Substitutions in a nanobody against a VOC family protein

The target is a VOC family protein from Hyphomicrobiales: MTHRSRLGCIVVDCQSEELHGALAFWSGLFGCSGKVDEDGKYAVLTMPSGEPKVLIQAVDHAPRVHLDIETDDQEAEARRLEALGAKRIGPVKSWIVMEAPTGHRFCLVGPQRQDFDDKATRFES

The starting nanobody, numbered sequentially along its chain: EVQLLESGGGEVQPGGSLRLSCAASGFTISNAPMSWYRQAPGKQREWVSTIWILGTTKYAESVKGRFTISRDNAKNTLYLQMSSLRAEDTAVYYCARPDDESGYLSPGHEKEVWGQGTLVTVKP

Computed backbone of the complex, before any changes:
């Protein structure tokens, strides 16, 4: 059996209750537009077609960046990544939080964008 | 306005089947991951199943092989086909467009939307 995986989203975790300043900076950096959601918890950047999503998230913890990895088989991808030295931190609702051997946490999610089948890398499972 | 409305709950004997429906309005369900959750009396709400935009599905271990999530894009409706029902499946079932609004590290999603719930009772 095979499965697919790719970089889905780069998430900028901002320790702030309000994201308009963060949006101004990050959209300026990327040279794009963006919008803060109605509840103020996320800001979505309008990235060029074919680029990963970039999302700004309001969080309680210290600022960081984390990655969402899109996969059509989270269990198979988690096992592949464990063989590379990653650890499962645990399931959270429909996704899995992983920790790389470098100490970086990231999320395994399902396909989020229509071009997944075309763009994702195939792996044996 | 974004709304989700569940229906199809009711009483059923052990081993029986039900199909839950969730009608969505204000957004297109094929453009977002969609989930079912349930909450039994006195327990925390637990995740049941998710379907992603290209049709990939995932199920909680407690329901694998018995429940099937699906959607009808023309009707903008999410379904949960439940079979081989057990007393432990008694709960209020909610459909949701999930988000990741924790103070903990989580993936980026659109804002979470919940329905009002539909009660499923499996008689002892």
């Amino acid at each position: 059996m095979t499965h697919r995986s790719r970089l889905g989203c780069i998430v900028v975790d901002c320790q702030s209750e309000e994201l308009h300043g963060a949006l101004a900076f990050w959209s300026g950096l990327f040279g794009c537009s963006g919008k803060v959601d109605e509840d103020g918890k996320y800001a979505v950047l309008t990235m060029p077609s074919g680029e990963p999503k970039v999302l700004i998230q309001a969080v309680d913890h210290a600022p960081r960046v984390h990655l969402d990895i899109e996969t059509d088989d989270q269990e198979a991808e988690a096992r592949r990544l464990e063989a590379l030295g990653a650890k499962r931190i645990g399931p959270v609702k429909s996704w899995i939080v992983m920790e790389a051997p470098t100490g970086h946490r990231f999320c395994l999610v399902g396909p989020q964008r229509q071009d997944f089948d075309d763009k994702a890398t195939r792996f044996e499972s | 306005e974004v709304q989700l409305l569940e229906s199809g709950g009711g009483e059923v004997q052990p081993g029986g089947s039900l199909r839950l429906s969730c009608a969505a309005s204000g957004f297109t369900i094929s453009n977002a991951p969609m989930s079912w959750y349930r909450q039994a009396p006195g327990k925390q709400r637990e995740w049941v199943s998710t379907i992603w935009i290209l049709g990939t599905t995932k199920y909680a271990e407690s329901v694998k092989g018995r429940f099937t999530i699906s959607r009808d894009n023309a009707k903008n409706t999410l379904y949960l086909q439940m079979s081989s029902l057990r007393a432990e499946d008694t709960a209020v079932y909610y459909c949701a467009r999930p988000d990741d609004e924790s103070g903990y590290l989580s993936p980026g999603h659109e804002k979470e939307v919940w329905g009002q719930g539909t009660l499923v009772t499996v008689k002892p």

Every structure and every effect on binding described here comes from computation, not measurement.

What does L54Y+D99W+D100W+P107L do to the starting nanobody, the first parent?

Prediction: It ranks worse. In the parent, L54 rests against target P111 and F116, and D100 against target Y42. Larger rings may fit poorly there, but the mutant cannot be placed reliably on the target, so its contacts are unknown.

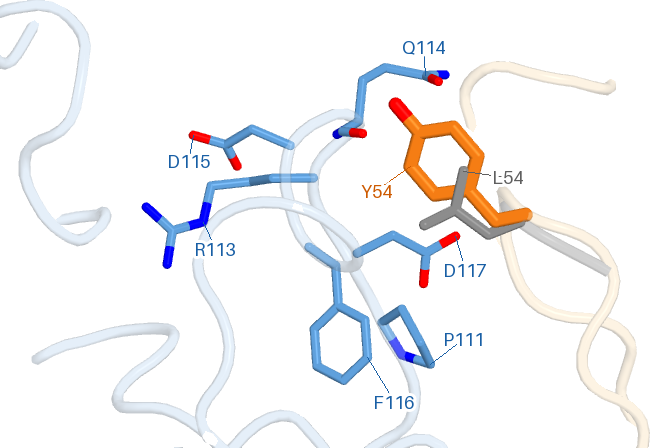
L54Y overlaid on the parent's pose near target P111 and F116, with the old side chain gray, the new one orange and target residues blue. Dashes in these pictures mark polar contacts in a single prediction; some don't hold up in repeat predictions, and the text doesn't count them.

How does W52Y+T56V+P107G+G108Y fare?

Prediction: It is expected to hurt. Binder W52 lies against target S94, G110 and P111, and binder T56 against target D72 and P111. Tyrosine offers less ring surface and valine lacks threonine's hydroxyl, though without a dependable pose neither can be blamed.

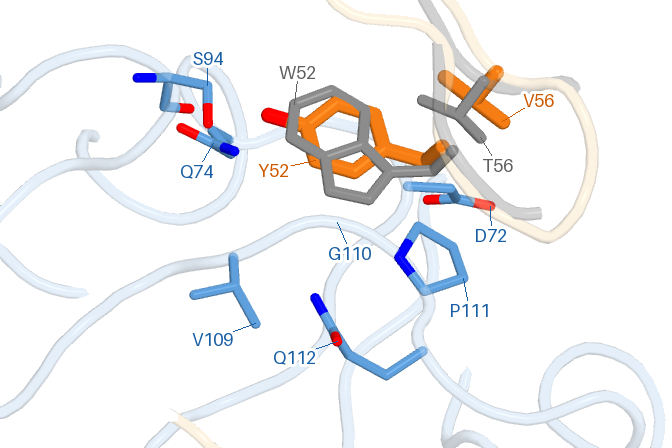
W52Y+T56V on the parent's pose, beside target D72, S94 and P111.

What is the effect of W52F+D100N+G108F?

Prediction: The mutant is predicted to weaken binding. It shrinks the ring facing target S94, neutralizes the side chain beside target Y42 and adds bulk at binder 108, which has no stable contact in the parent. Its placement is uncertain, leaving the cause open.

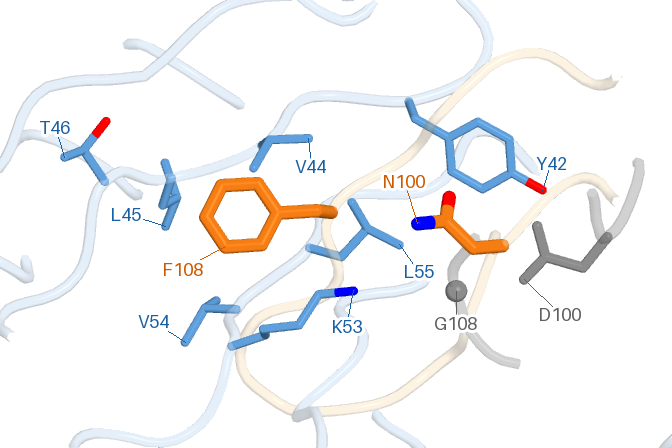
G108F+D100N on the parent's pose, with target Y42, V44 and K53.

What follows from K58G+G103P?

Prediction: The pair is predicted to destabilize the complex. Binder K58 hydrogen-bonds to target Q74 with a side chain that glycine lacks. Binder G103 has no lasting contact, but proline could restrict its loop, CDR3. No trustworthy pose emerges to test either explanation.

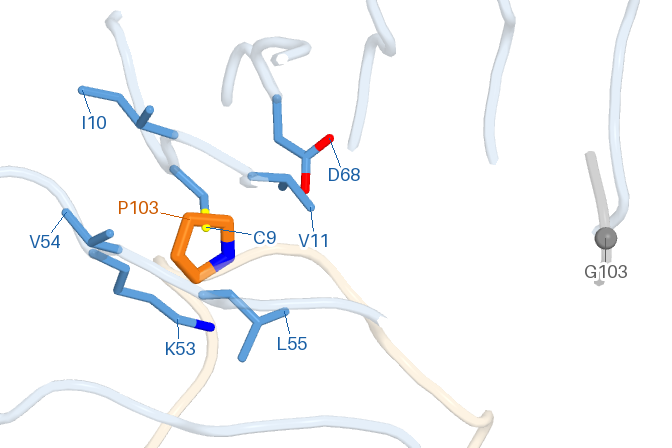
G103P on the parent's pose, near target C9, K53 and D68.

How does L54V+S102E+P107A compare with the parent?

Prediction: It ranks worse. Valine may be too short to reach target P111 and F116 as leucine does. Binder S102 and P107 make little or no contact in the parent, yet could influence loop shape. The mutant's own contacts are unresolved.

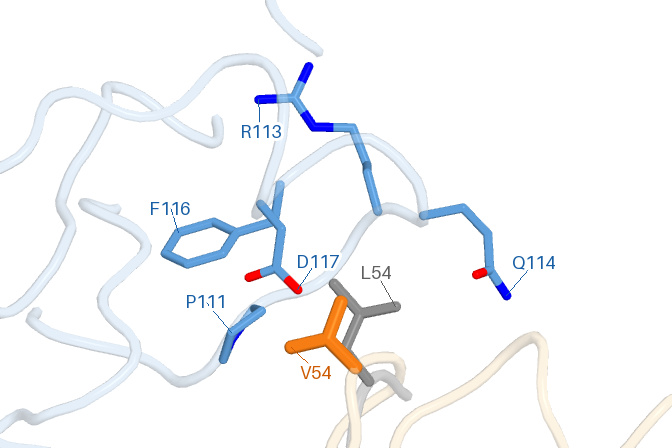
L54V with target P111, R113 and F116.

What happens with W52F+P107G?

Prediction: These substitutions are predicted to impair binding. Phenylalanine may cover target S94, G110 and P111 less well than tryptophan, while glycine may loosen the loop where proline grazes target W95. The pose is unreliable, and neither substitution is tested alone.

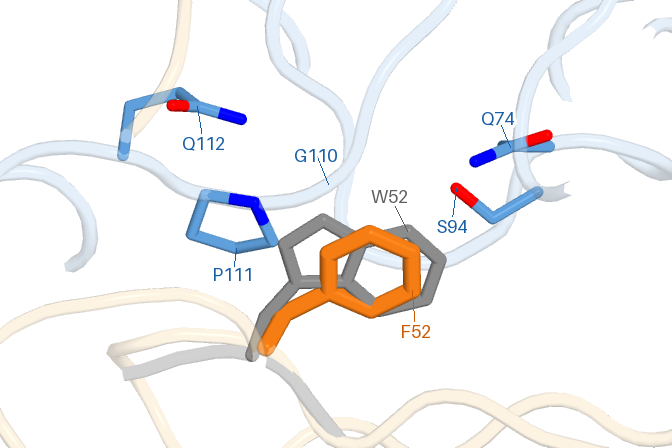
W52F on the parent's pose, beside target S94, G110 and P111.

Where does L54Y+L105T+P107N rank?

Prediction: It ranks worse than the parent. Binder L105 nestles against target H66, V97, R105 and C107, and the smaller, more polar threonine may give up that packing. With two other substitutions and no clear placement, this remains an inference.

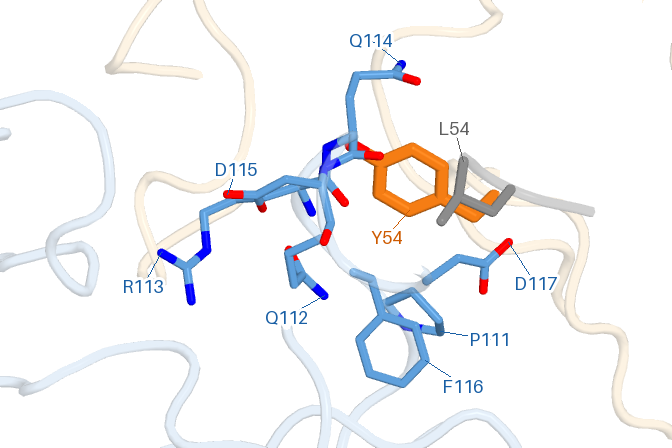
L54Y on the parent's pose, with target P111, Q112 and F116.

Does I53H+Y104Q help or hurt?

Prediction: It is expected to hurt. Binder I53 lies along target Q112, R113 and Q114, where a flat, polar histidine may fit less well. Binder Y104 has no consistent partner in this parent, and the mutant yields no credible pose.

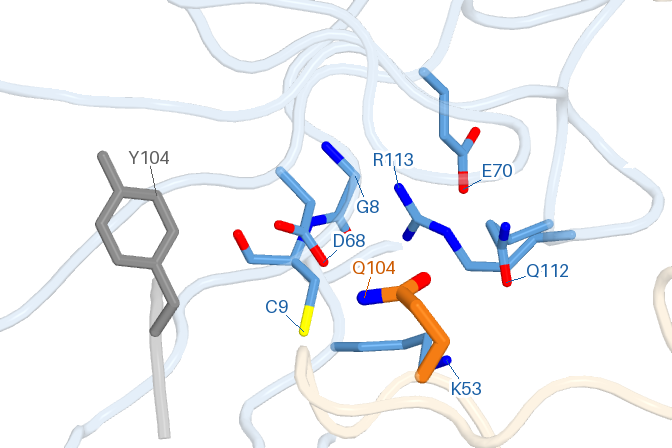
Y104Q on the parent's pose, among target C9, K53 and E70.

What does D100N+G108D do?

Prediction: It is predicted to strengthen binding greatly, and becomes the parent. N100 keeps the packing against target Y42, while D108 makes a backbone hydrogen bond to target Q57 that glycine did not. The nanobody shifts: its P33 and W52 gain contact with target Q112 and its E101 with target K35, while its L105 leaves target H66. Removing a charge near acidic target D37 may help, but the two substitutions' contributions cannot be separated.

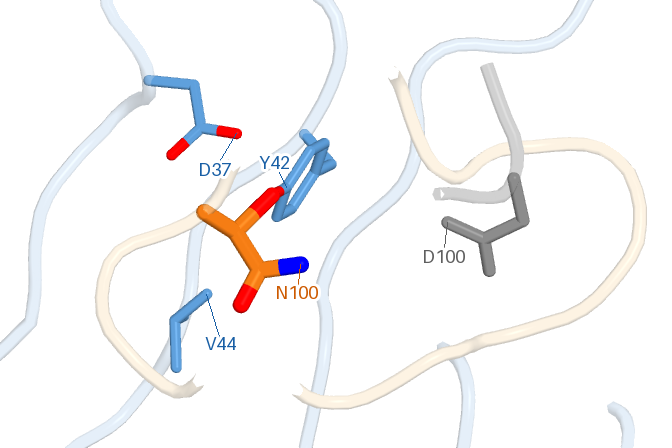
D100N with target D37, Y42 and V44, the parent overlaid on the mutant's pose.

How does A32V+T56I+K58N+D99E affect this parent?

Prediction: The mutant ranks better, and all four substitutions carry forward. I56 keeps threonine's contacts with target D72 and P111, perhaps packing better with its larger nonpolar surface. N58 retains the hydrogen bond to target Q74 and contact with target S94, so lysine's charge appears dispensable. Neither V32 nor E99 engages the target steadily. Elsewhere, binder E110 meets target K93, and binder E101 loses its packing against target K35.

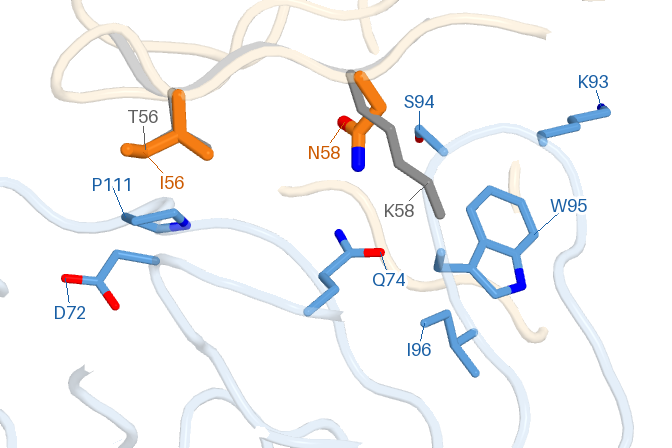
K58N+T56I with target D72, Q74, S94 and P111.

What comes of W52T+L54R+E101W+Y104Q?

Prediction: It is predicted to destabilize the complex severely. In the parent, W52 spans target S94 and V109 through Q112, L54 touches target F116, and E101 forms a salt bridge with target K35. Binder Y104 now hydrogen-bonds to target E70 and the G8 backbone, amid target C9, K53, Q112 and R113. Replacing both rings and the acid probably sacrifices much of this, although the mutant has no reliable pose.

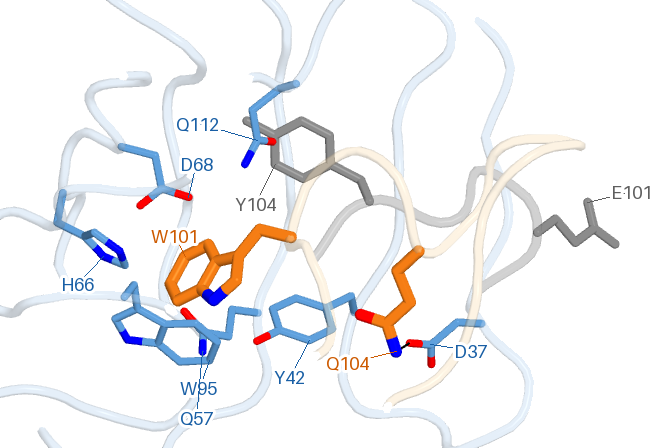
Y104Q+E101W with target D37, Y42, D68 and Q112.

What is the outcome of I29V+P107G?

Prediction: It ranks worse. Binder P107 now sits against target D68, W95, C107 and V109, whereas glycine only brushes target V92, K93 and W95. The nanobody moves, its Y104 losing target C9 and K53, and its N58 trading packing on target S94 for a hydrogen bond to that residue's backbone. Lost packing may explain the decline, as binder 29 has no steady contact either way.

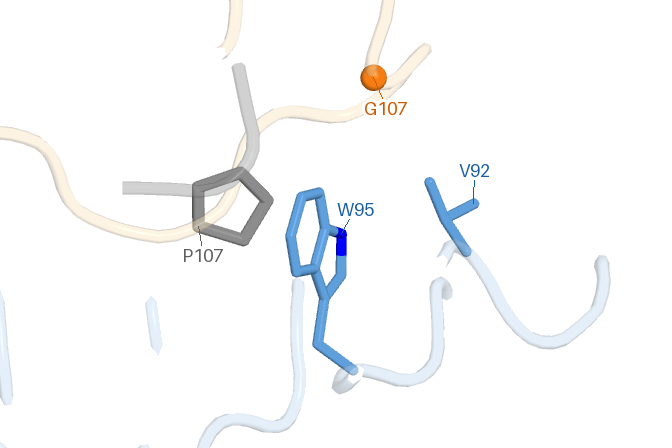
P107G near target V92 and W95, the parent overlaid on the mutant's pose.

How does W52Y+L105F+P107A+D108G perform?

Prediction: It is expected to hurt badly. In a shifted pose, Y52 gains hydrogen bonds to target S94 but loses target V109 and Q112. F105 gives up leucine's contacts with target W95 and Q112, A107 keeps only target W95, and G108 loses the hydrogen bond to target H66. The salt bridge from binder K111 to target D39 also goes. These losses seem to outweigh the new bonds.

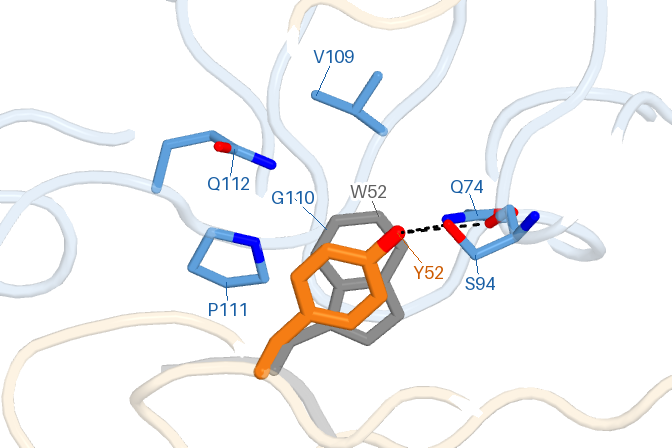
W52Y with target S94, G110 and P111.

And N31F+S102R+L105F+K111Q?

Prediction: This mutant ranks far worse. F31 loses asparagine's hydrogen bond to target Q114, and Q111 loses the salt bridge to target D39. R102 reaches target V44 but brings positive charge near target K53. Although F105 contacts target W95 and V109, the pose changes, placing binder E99 and E101 near target D39 and D37 and breaking the backbone bond between binder I53 and target P111. Repulsion and lost polar contacts plausibly both contribute.

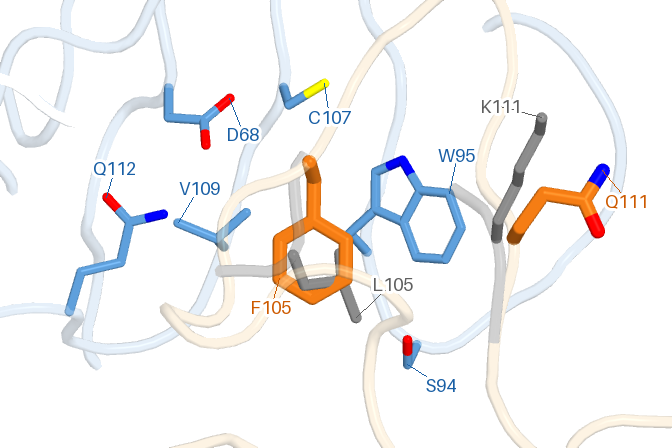
L105F+K111Q with target D68, W95 and V109, the parent overlaid on the mutant's pose.

What results from S30E+N31Y+I53R+Y104Q?

Prediction: It is predicted to impair binding sharply. It replaces binder N31, bonded to target Q114, binder I53, packed against target Q112 and R113, and the well-connected binder Y104. The new contacts cannot be established. Every mutant containing Y104Q ranks below its parent, which suggests that the tyrosine matters, though other substitutions always accompany it.

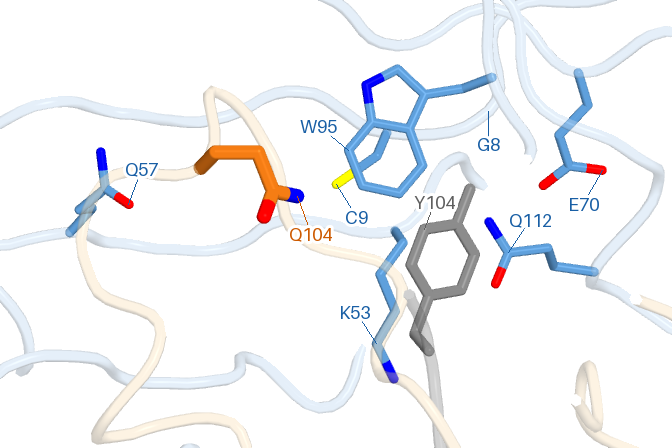
Y104Q on the parent's pose, with target G8, C9, K53 and E70.

What does I29V+P107G+E112L do?

Prediction: It is predicted to stabilize the complex, and is kept. G107 exchanges proline's packing for a backbone hydrogen bond to target D68. Binder N58 and E101 gain hydrogen bonds to target S94 and D37, while binder N31 and D108 lose theirs to target Q114 and H66. Since I29V+P107G ranks worse on the same parent, E112L makes the difference in this combination. Direct contacts do not explain why, as neither E112 nor L112 steadily touches the target. An effect on CDR3 shape or charge is possible.

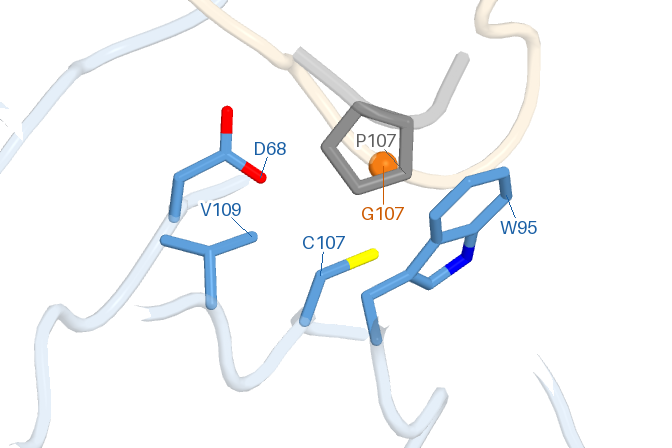
P107G with target D68, W95, C107 and V109.

The best design, I29V+A32V+T56I+K58N+D99E+D100N+P107G+G108D+E112L, ranks far better than the start: EVQLLESGGGEVQPGGSLRLSCAASGFTVSNVPMSWYRQAPGKQREWVSTIWILGITNYAESVKGRFTISRDNAKNTLYLQMSSLRAEDTAVYYCARPENESGYLSGDHEKLVWGQGTLVTVKP

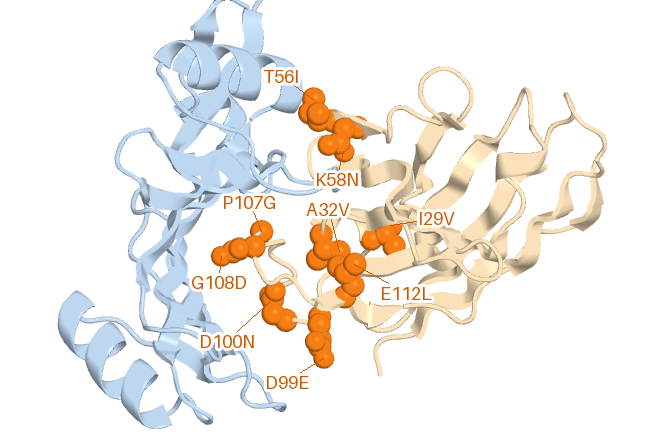
The final complex, with the target pale blue, the binder pale orange and side chains that differ from the start as orange spheres.

In and around CDR2, the predictions favor aromatic and aliphatic packing: binder W47 against target V92 through S94, binder W52 across target S94 and V109 through Q112, and binder I53, L54 and I56 around target P111. At binder 58, a neutral amide suffices to hydrogen-bond to target Q74.

In CDR3, they favor packing combined with polar partners. Binder Y104 supplies a ring and a hydrogen bond to target E70, binder L105 covers target W95, and the neutral binder N100 meets target Y42. Binder S106 and G107 bond to target D68, and binder H109 to target H61 and R64. Acids at binder 101 and 108 pair with target K35 and R64. Glycine at 107 is favored only alongside E112L.

The predictions disfavor combinations that shrink binder W52, replace binder I53, L54, Y104 or L105, or put positive charge beside target K53. Because these substitutions come in groups, the lesson for any single position is tentative.